Substitutions in a minibinder against an Aha1-like domain

The target is an Activator of Hsp90 ATPase homologue 1/2-like C-terminal domain-containing protein from Alphaproteobacteria, and the sequence shown may be one domain of it. Its binding site spans a helix, which carries both nonpolar and charged side chains, and the neighboring strands.

Target sequence: MAGAHSLKHEIYISTDAEKVRKALSTAEGLRGWNTPGVEGSGELGTLWNLKYSGRPEFSWRIDRDDPEEILWTCTKGPGDAVGTTATFSFGSTEDGRTRVRVTHGGWPHDEANFIKCNTIWGVLMDHLREYAESGVSDPAFS

The binder is a helical miniprotein of 73 residues, with this starting sequence: DTDPYLKLDPYVKFIVDDGLLKQAPKINKALGKQLYNNSQHGGELKFDTEQEGIDWFTKSFDEKAAAYRKALQ

Modelled complex:
């Protein structure tokens, strides 16, 4: 079901875009900021399987992996998350930081798991920034 | 538009109901940093430092969480 609702987060990361993209496109990267429970190769068309201690699992199919944009489509997740998309868009600021925007769209509503995912994405994006800047693994969830 | 981090009632309910109170300090810190970041880019509230955003968010969470948990008793 195509939905009219999206959640959005934007962060500014003091490192180059290549490091940020690597954090989003490799298993080592995802384990550094998201969860240690990452399975997948990072190849276009394949799945990221993300396991969280005490929380529902997510599976994301990698549907786009371009310099400007990475697109994940949810194939497994709680409630109405299946079929939603997480789009990571990359830009730069005048002071040389990498701007990352995530849009998790396609929700049929803005209640329940939409609200939970909005909170979780806020935490995840801060951990992405810290990992990309420092190289130190501190995943948001275990 | 209201910052997504200012929708505190659903967030508090989520943290309490999902058993995340032990993790709340880390989550609050992350969300307070994002609230500060938004304050630098057109957000509703204004903070001069990252710590001010963290402190505001944490205080707001603590007050609402205490009230919510008491209401569940």
């Amino acid at each position: 079901m195509a939905g009219a609702h999206s959640l959005k987060h934007e962060i500014y990361i003091s490192t180059d875009a290549e490091k940020v993209r690597k954090a989003l496109s490799t298993a080592e990267g995802l384990r550094g900021w998201n969860t240690p429970g990452v399975e997948g190769s990072g190849e276009l068309g394949t799945l990221w399987n993300l396991k969280y201690s005490g929380r529902p699992e997510f599976s994301w199919r990698i549907d786009r992996d371009d310099p400007e944009e990475i697109l994940w489509t949810c194939t497994k997740g709680p409630g109405d998350a299946v079929g939603t998309t997480a789009t990571f868009s990359f830009g730069s600021t005048e002071d040389g930081r990498t701007r990352v925007r995530v849009t998790h769209g396609g929700w049929p509503h803005d209640e329940a798991n939409f609200i939970k995912c909005n909170t979780i994405w806020g935490v995840l994006m801060d951990h992405l920034r810290e990992y990309a800047e420092s190289g130190v693994s501190d995943p948001a969830f275990s | 538009d209201t910052d997504p981090y200012l929708k505190l009632d659903p967030y508090v309910k989520f943290i309490v109901d999902d058993g995340l109170l032990k993790q709340a300090p880390k989550i609050n810190k992350a969300l307070g940093k994002q609230l500060y970041n938004n304050s630098q880019h057109g957000g509703e509230l204004k903070f001069d430092t990252e710590q001010e955003g963290i402190d505001w968010f944490t205080k707001s969470f603590d007050e609402k969480a205490a009230a919510y948990r008491k209401a569940l008793q």

All structures and binding effects here are computed, and only experiments could confirm them. Each round makes a substitution in the baseline, meaning the best design so far, and compares the two.

What does N37K, in the binder's second helix, do to binding?

Prediction: Predicted affinity is lower. Binder Asn37 rests against target Tyr12, whereas the lysine variant has no reliable binding pose. A longer, positively charged side chain may suit this spot less well than a compact amide.

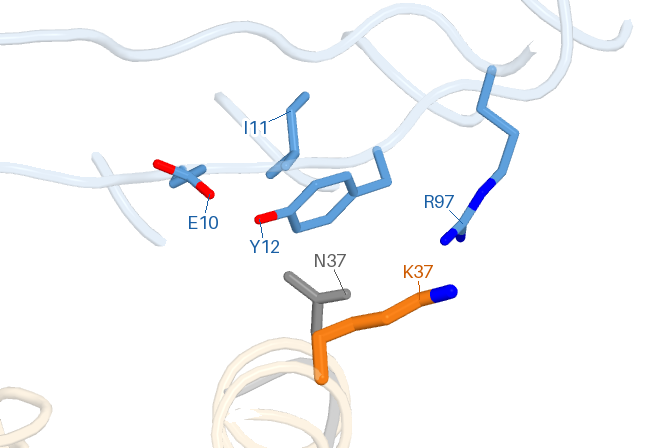
N37K is overlaid on the earlier pose, with the old side chain gray, the new one orange, and target Glu10, Ile11, Tyr12 and Arg97 blue. Only one of the repeated predictions is pictured each time, with dashes for its possible hydrogen bonds; some don't hold up in repeat predictions, and the text doesn't count them.

How does A30Q, earlier in the same helix, fare?

Prediction: It brings a large predicted loss. The methyl group of binder Ala30 fits against Val123 and Asp126 on the target helix. With glutamine the complex becomes uncertain, perhaps because the two helices leave little room between them.

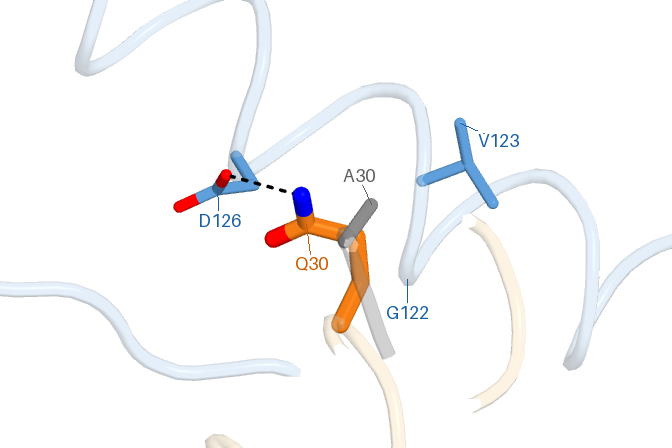
A30Q is shown with target Gly122, Val123 and Asp126.

What follows from N38D, which puts an acid in the second helix?

Prediction: Predicted binding is reduced. Binder Asn38 only grazes target Glu10, and the aspartate variant cannot be placed with confidence. The two side chains are similar in shape, so repulsion between the new negative charge and that glutamate is a plausible cause.

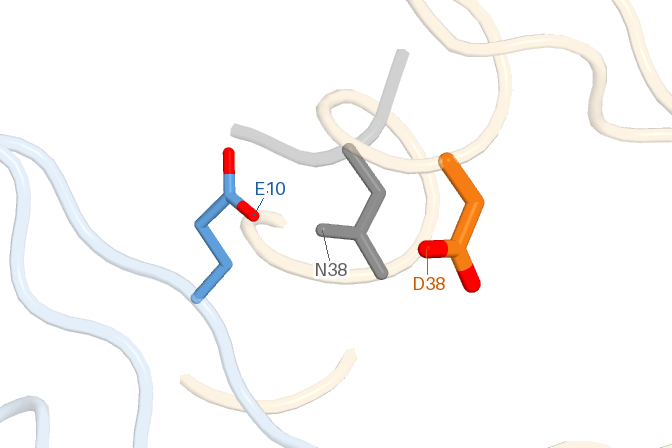
N38D appears beside target Glu10.

Does H41N, in the loop after the second helix, alter binding?

Prediction: Predicted binding is essentially unchanged, and the baseline keeps histidine. Binder His41 lies against target Tyr12, while asparagine makes no lasting contact. The ring's packing seems to contribute little in this design.

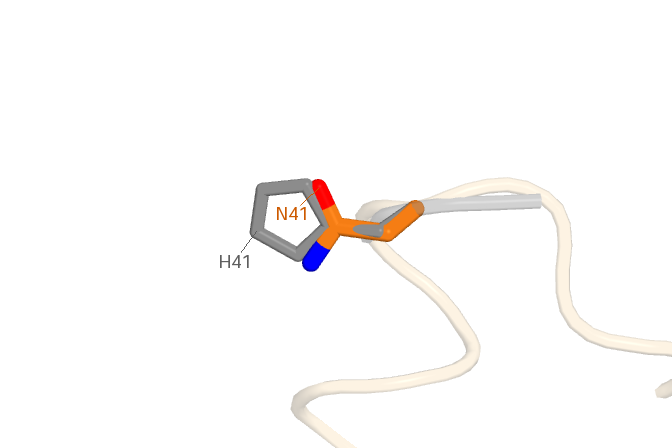
H41N is shown with the old binder overlaid on the new pose and no target residue near enough to draw.

What is the effect of L31K in the second helix?

Prediction: The variant is a much poorer predicted binder. Binder Leu31 covers target Gly122, whose lack of a side chain lets a nonpolar group approach the helix backbone. Lysine yields no dependable pose, possibly because burying its charge there is costly.

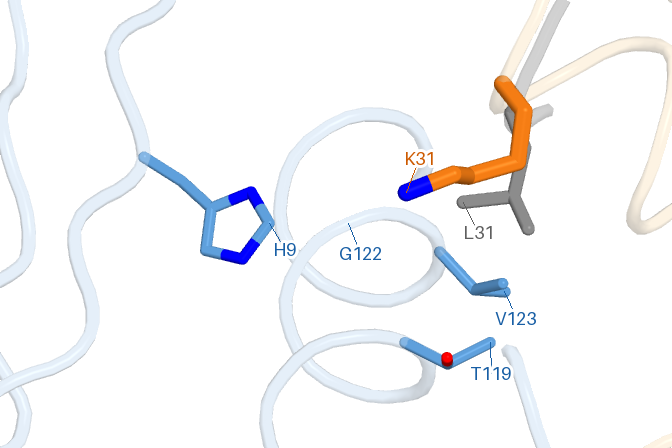
L31K is drawn with target His9, Thr119, Gly122 and Val123.

How does N37S, with its shorter polar side chain, compare?

Prediction: It is computed to be unfavorable. Binder Asn37's packing against target Tyr12 gives way to a faint contact between serine and target Glu10. Serine may be too short to reach the aromatic ring.

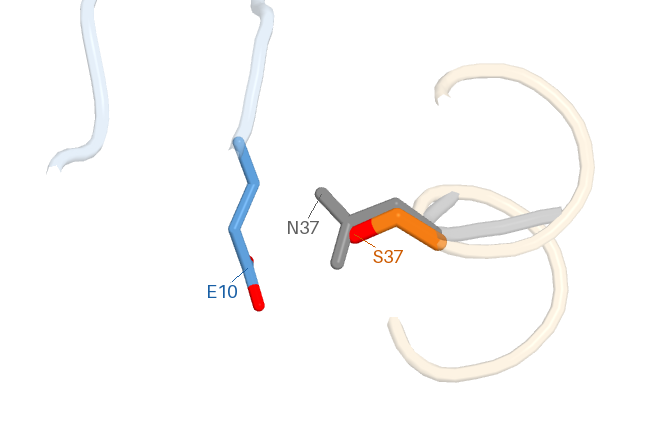
N37S is shown near target Glu10, with the old binder overlaid on the new pose.

What happens with A30M, which brings in a flexible nonpolar side chain?

Prediction: Predicted affinity is far lower. Binder Ala30 sits against target Val123 and Asp126, but no convincing arrangement emerges with methionine. Since polar glutamine fares similarly, size is a likelier problem than polarity.

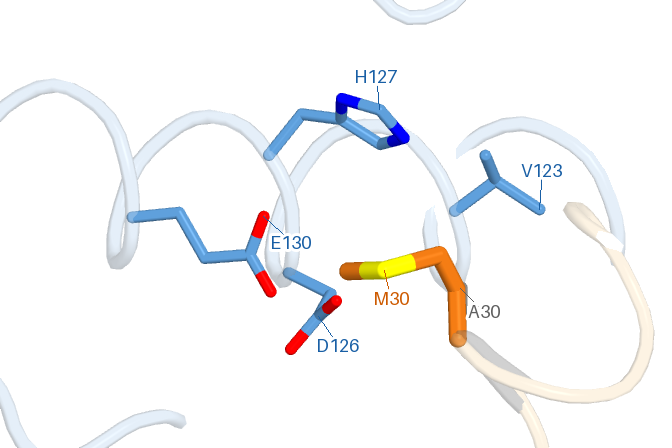
A30M is overlaid on the earlier pose beside target Val123, Asp126, His127 and Glu130.

What comes of K33D, a charge reversal in the second helix?

Prediction: There is a predicted loss. Binder Lys33 lies along target Asp126 and forms salt bridges with it and with target Glu130. The variant's pose is uncertain, but aspartate would presumably turn those attractions into repulsion, with nearby target Arg129 offering too little compensation.

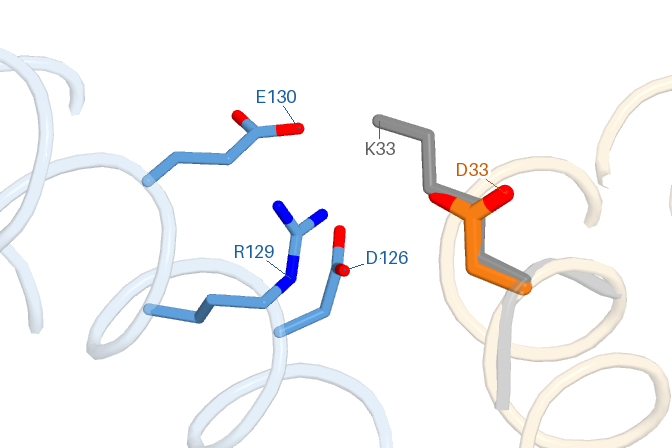
K33D is overlaid on the earlier pose beside target Asp126, Arg129 and Glu130.

How does the interface respond to the large aromatic ring of N37W?

Prediction: Predicted binding is reduced. Unlike binder Asn37, which meets target Tyr12, tryptophan finds no stable partner. The binder shifts, and its Lys33 loses packing against target Asp126. Lysine, serine and tryptophan all fall short, suggesting that asparagine's particular length and amide group suit this position.

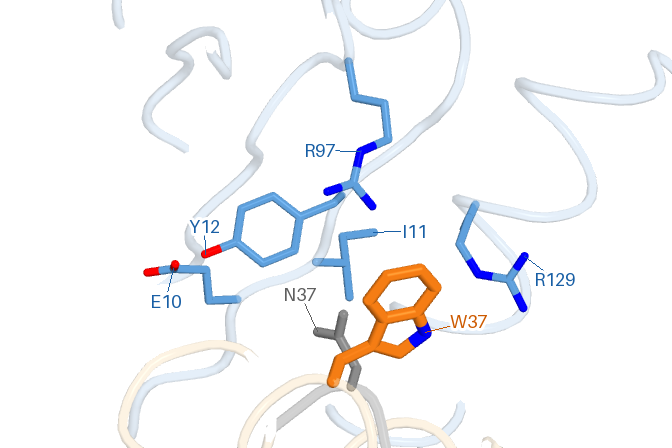
N37W is drawn with target Glu10, Ile11, Tyr12, Arg97 and Arg129.

What does L31T, a change to a smaller side chain, do?

Prediction: It is computed to be strongly unfavorable. Binder Leu31 packs over target Gly122, while the threonine variant has no well-defined placement. Threonine is more polar, has less reach and favors helices less, any of which could matter.

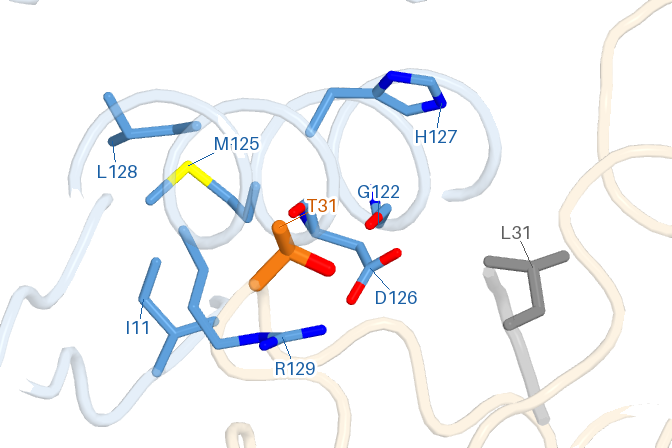
L31T is overlaid on the earlier pose among target residues including Ile11, Gly122, Met125 and Asp126.

How does E50L, in the binder's third helix, affect binding?

Prediction: The variant is a poorer predicted binder. Binder Glu50 brushes target Arg129, and leucine keeps no consistent contact. A weak charge attraction may be lost, though so marginal a contact explains little.

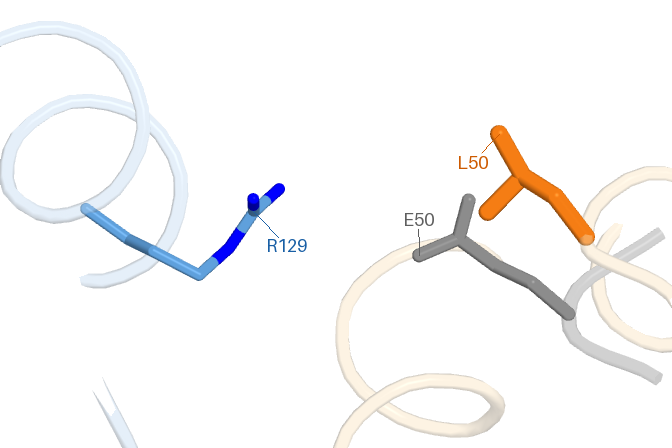
E50L appears with target Arg129.

What results from L31E, which introduces a negative charge?

Prediction: Predicted affinity is much lower. With glutamate replacing binder Leu31 opposite target Gly122, the complex cannot be modelled reliably. Positive, neutral polar and negative replacements all do badly, which points to a need for nonpolar packing here.

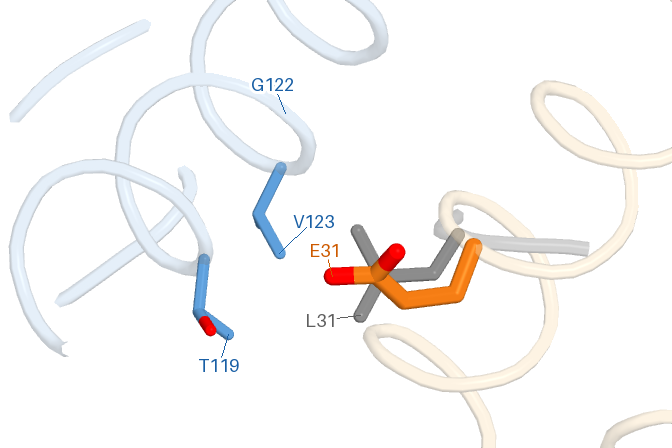
L31E is shown with target Thr119, Gly122 and Val123.

How does F14R, in the binder's first helix, fare?

Prediction: Predicted binding is sharply reduced. The ring of binder Phe14 rests on target Lys116 and Thr119, and the arginine variant lacks a trustworthy pose. It probably sacrifices that packing while bringing a positive charge close to the target lysine.

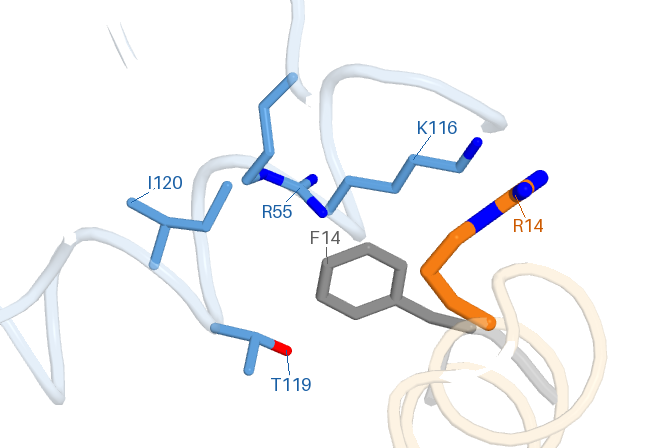
F14R is overlaid on the earlier pose beside target Arg55, Lys116, Thr119 and Ile120.

What does D1H do at the binder's amino terminus?

Prediction: It gives a large predicted gain and enters the baseline. Neither aspartate nor histidine holds a steady target contact, but the interface changes elsewhere. Binder Gln34 gains a hydrogen bond to target His9 as binder Tyr5 loses one, and binder Asn38 now bonds to the backbone of target Glu10. The second helix may be better seated against the strand, although the contacts do not show how the terminus causes this.

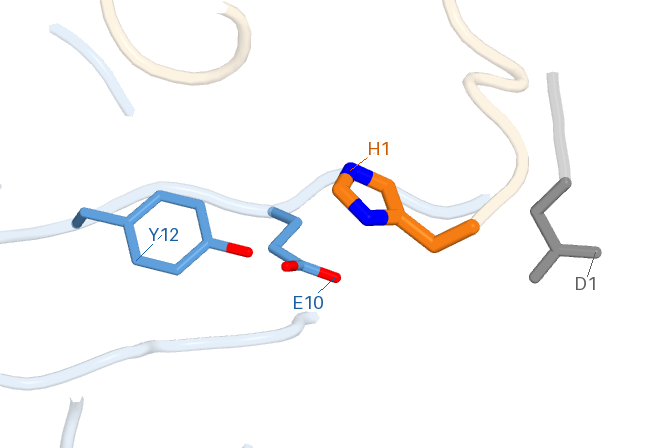
D1H is shown near target Glu10 and Tyr12, with the old binder overlaid on the new pose.

What does H41N do in a baseline that carries D1H?

Prediction: Predicted affinity is lower. Binder His41 now packs against target Tyr12, Thr93 and Arg97 and hydrogen bonds to that arginine. Asparagine keeps the bond and the tyrosine contact but loses the other packing. A previously neutral substitution thus becomes costly, apparently because the ring is more engaged in this baseline.

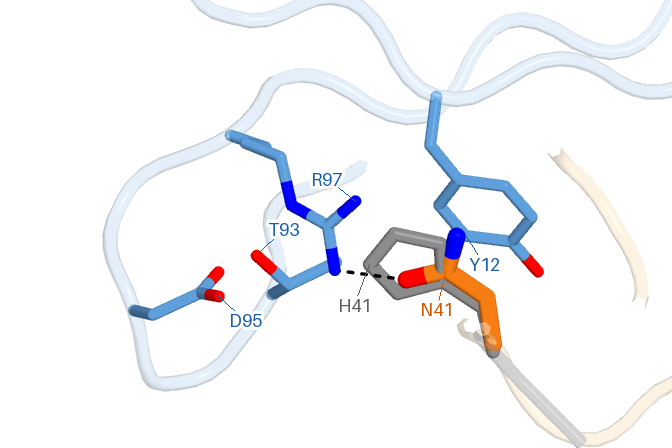
H41N is drawn with target Tyr12, Thr93, Asp95 and Arg97.

How does H1M, a nonpolar residue at the terminus, compare?

Prediction: The predicted loss is large. Binder His1 has no persistent target partner, yet methionine leaves the pose in doubt, so direct contacts offer no explanation. Methionine also lacks the original negative charge, which makes charge removal alone an unlikely account of histidine's advantage.

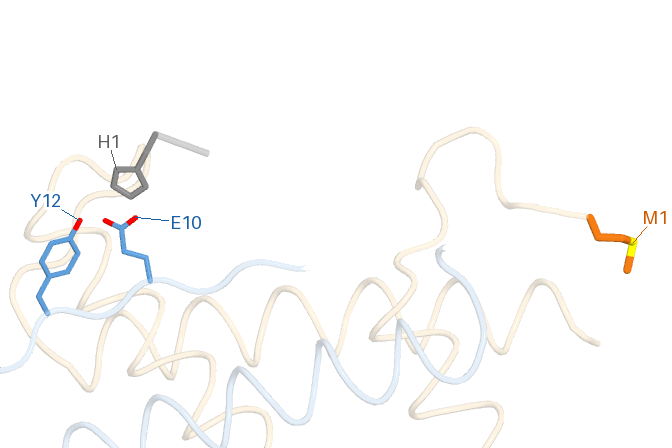
H1M is overlaid on the earlier pose near target Glu10 and Tyr12.

What follows from Y11A, which removes a ring from the first helix?

Prediction: Predicted binding is improved, and the substitution is carried forward. Binder Tyr11 packs against target Thr119, whereas alanine hydrogen bonds to it through the binder's backbone. The backbone of binder Leu6 also bonds to target Asn118. Binder Lys7 and Lys13 take over packing against target His9 and Ile115, respectively, from binder Tyr5 and Pro10. Removing bulk seems to let the helix settle differently against the target.

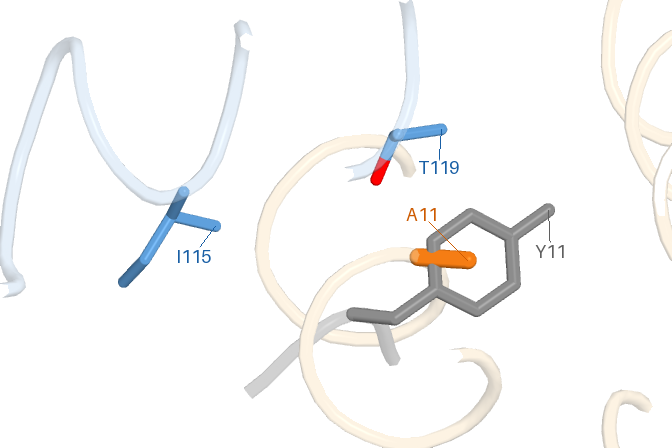
Y11A appears with target Ile115 and Thr119.

What is the effect of P10N at the adjacent binder position?

Prediction: Predicted affinity is higher, making this the new baseline. Binder Pro10 contacts target Asn118. Asparagine keeps that contact, adds a hydrogen bond to the same residue and reaches target Ile115. Binder Thr2 gains packing against target His9, while binder Leu6 loses its backbone bond to target Asn118. The gain may come from an amide that bonds as proline cannot, or from relaxing proline's constraint on the helix.

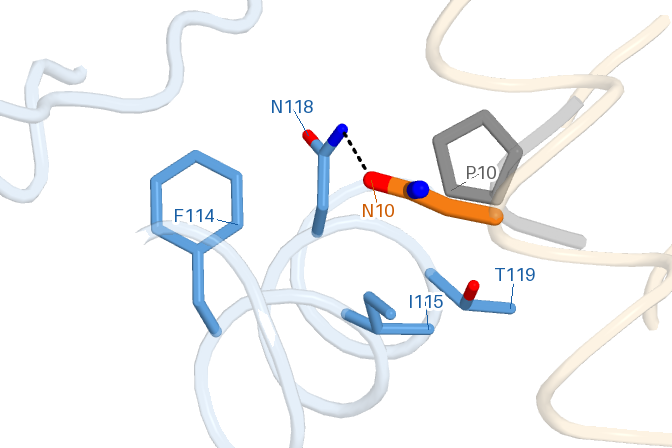
P10N is shown with target Phe114, Ile115, Asn118 and Thr119.

How does K7L, also in the first helix, fare?

Prediction: Predicted binding is about the same, so lysine stays. Binder Lys7 hydrogen bonds to the backbone of target Lys8 and lies against target His9, while leucine only skims target His9, Asn118 and Thr119. New hydrogen bonds link binder His1 to target Glu10 and Tyr12, and binder Thr2 to the backbone of target Glu10, but binder Gln34 loses packing against target His9. These changes may roughly cancel.

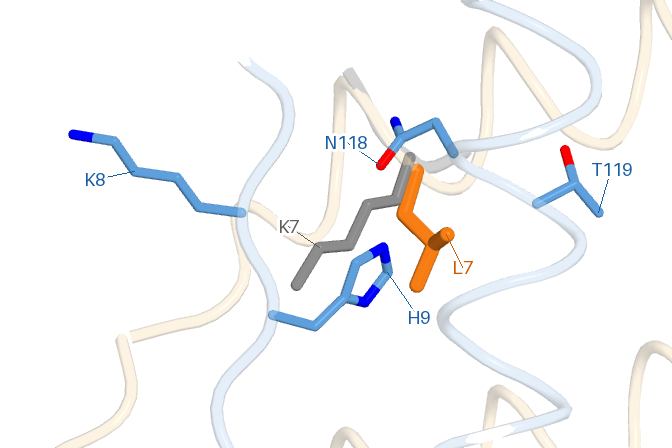
K7L is drawn with target Lys8, His9, Asn118 and Thr119.

The best design overall carries D1H+P10N+Y11A and is a far better predicted binder than the start, with a confidently modelled interface.

Final sequence: HTDPYLKLDNAVKFIVDDGLLKQAPKINKALGKQLYNNSQHGGELKFDTEQEGIDWFTKSFDEKAAAYRKALQ

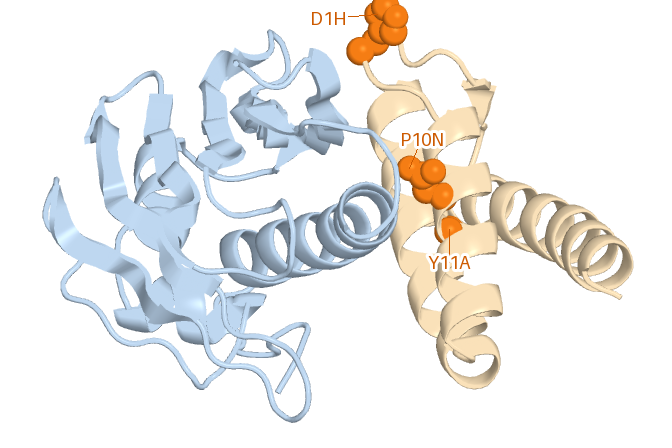
The final complex shows the target in pale blue and the binder in pale orange, with side chains that differ from the start as orange spheres.

Against the target helix, the predictions favor close nonpolar packing flanked by complementary charges. Small binder Ala30 fits target Val123 and Asp126, binder Leu31 covers target Gly122, and aromatic binder Phe14 lies across target Lys116, Thr119 and Ile120. Binder Lys33 pairs with target Asp126 and Glu130, and binder Asp18, which is never varied, with target Lys116. Near target Asn118 and Thr119, the preference is for an amide at binder position 10 and a small residue at 11.

Along the target strands, the favored design uses polar side chains. Binder Gln34 hydrogen bonds to target His9, binder Asn37 and Asn38 bond to the target backbone, and binder His41 combines ring packing with a bond to target Arg97. Histidine is also favored at binder position 1, for unclear reasons. On the binder, the predictions argue against bulk at 30, polar or charged residues at 31, arginine at 14, acids at 33 or 38, leucine at 50, and exchanging Asn37 for a shorter or bulkier side chain.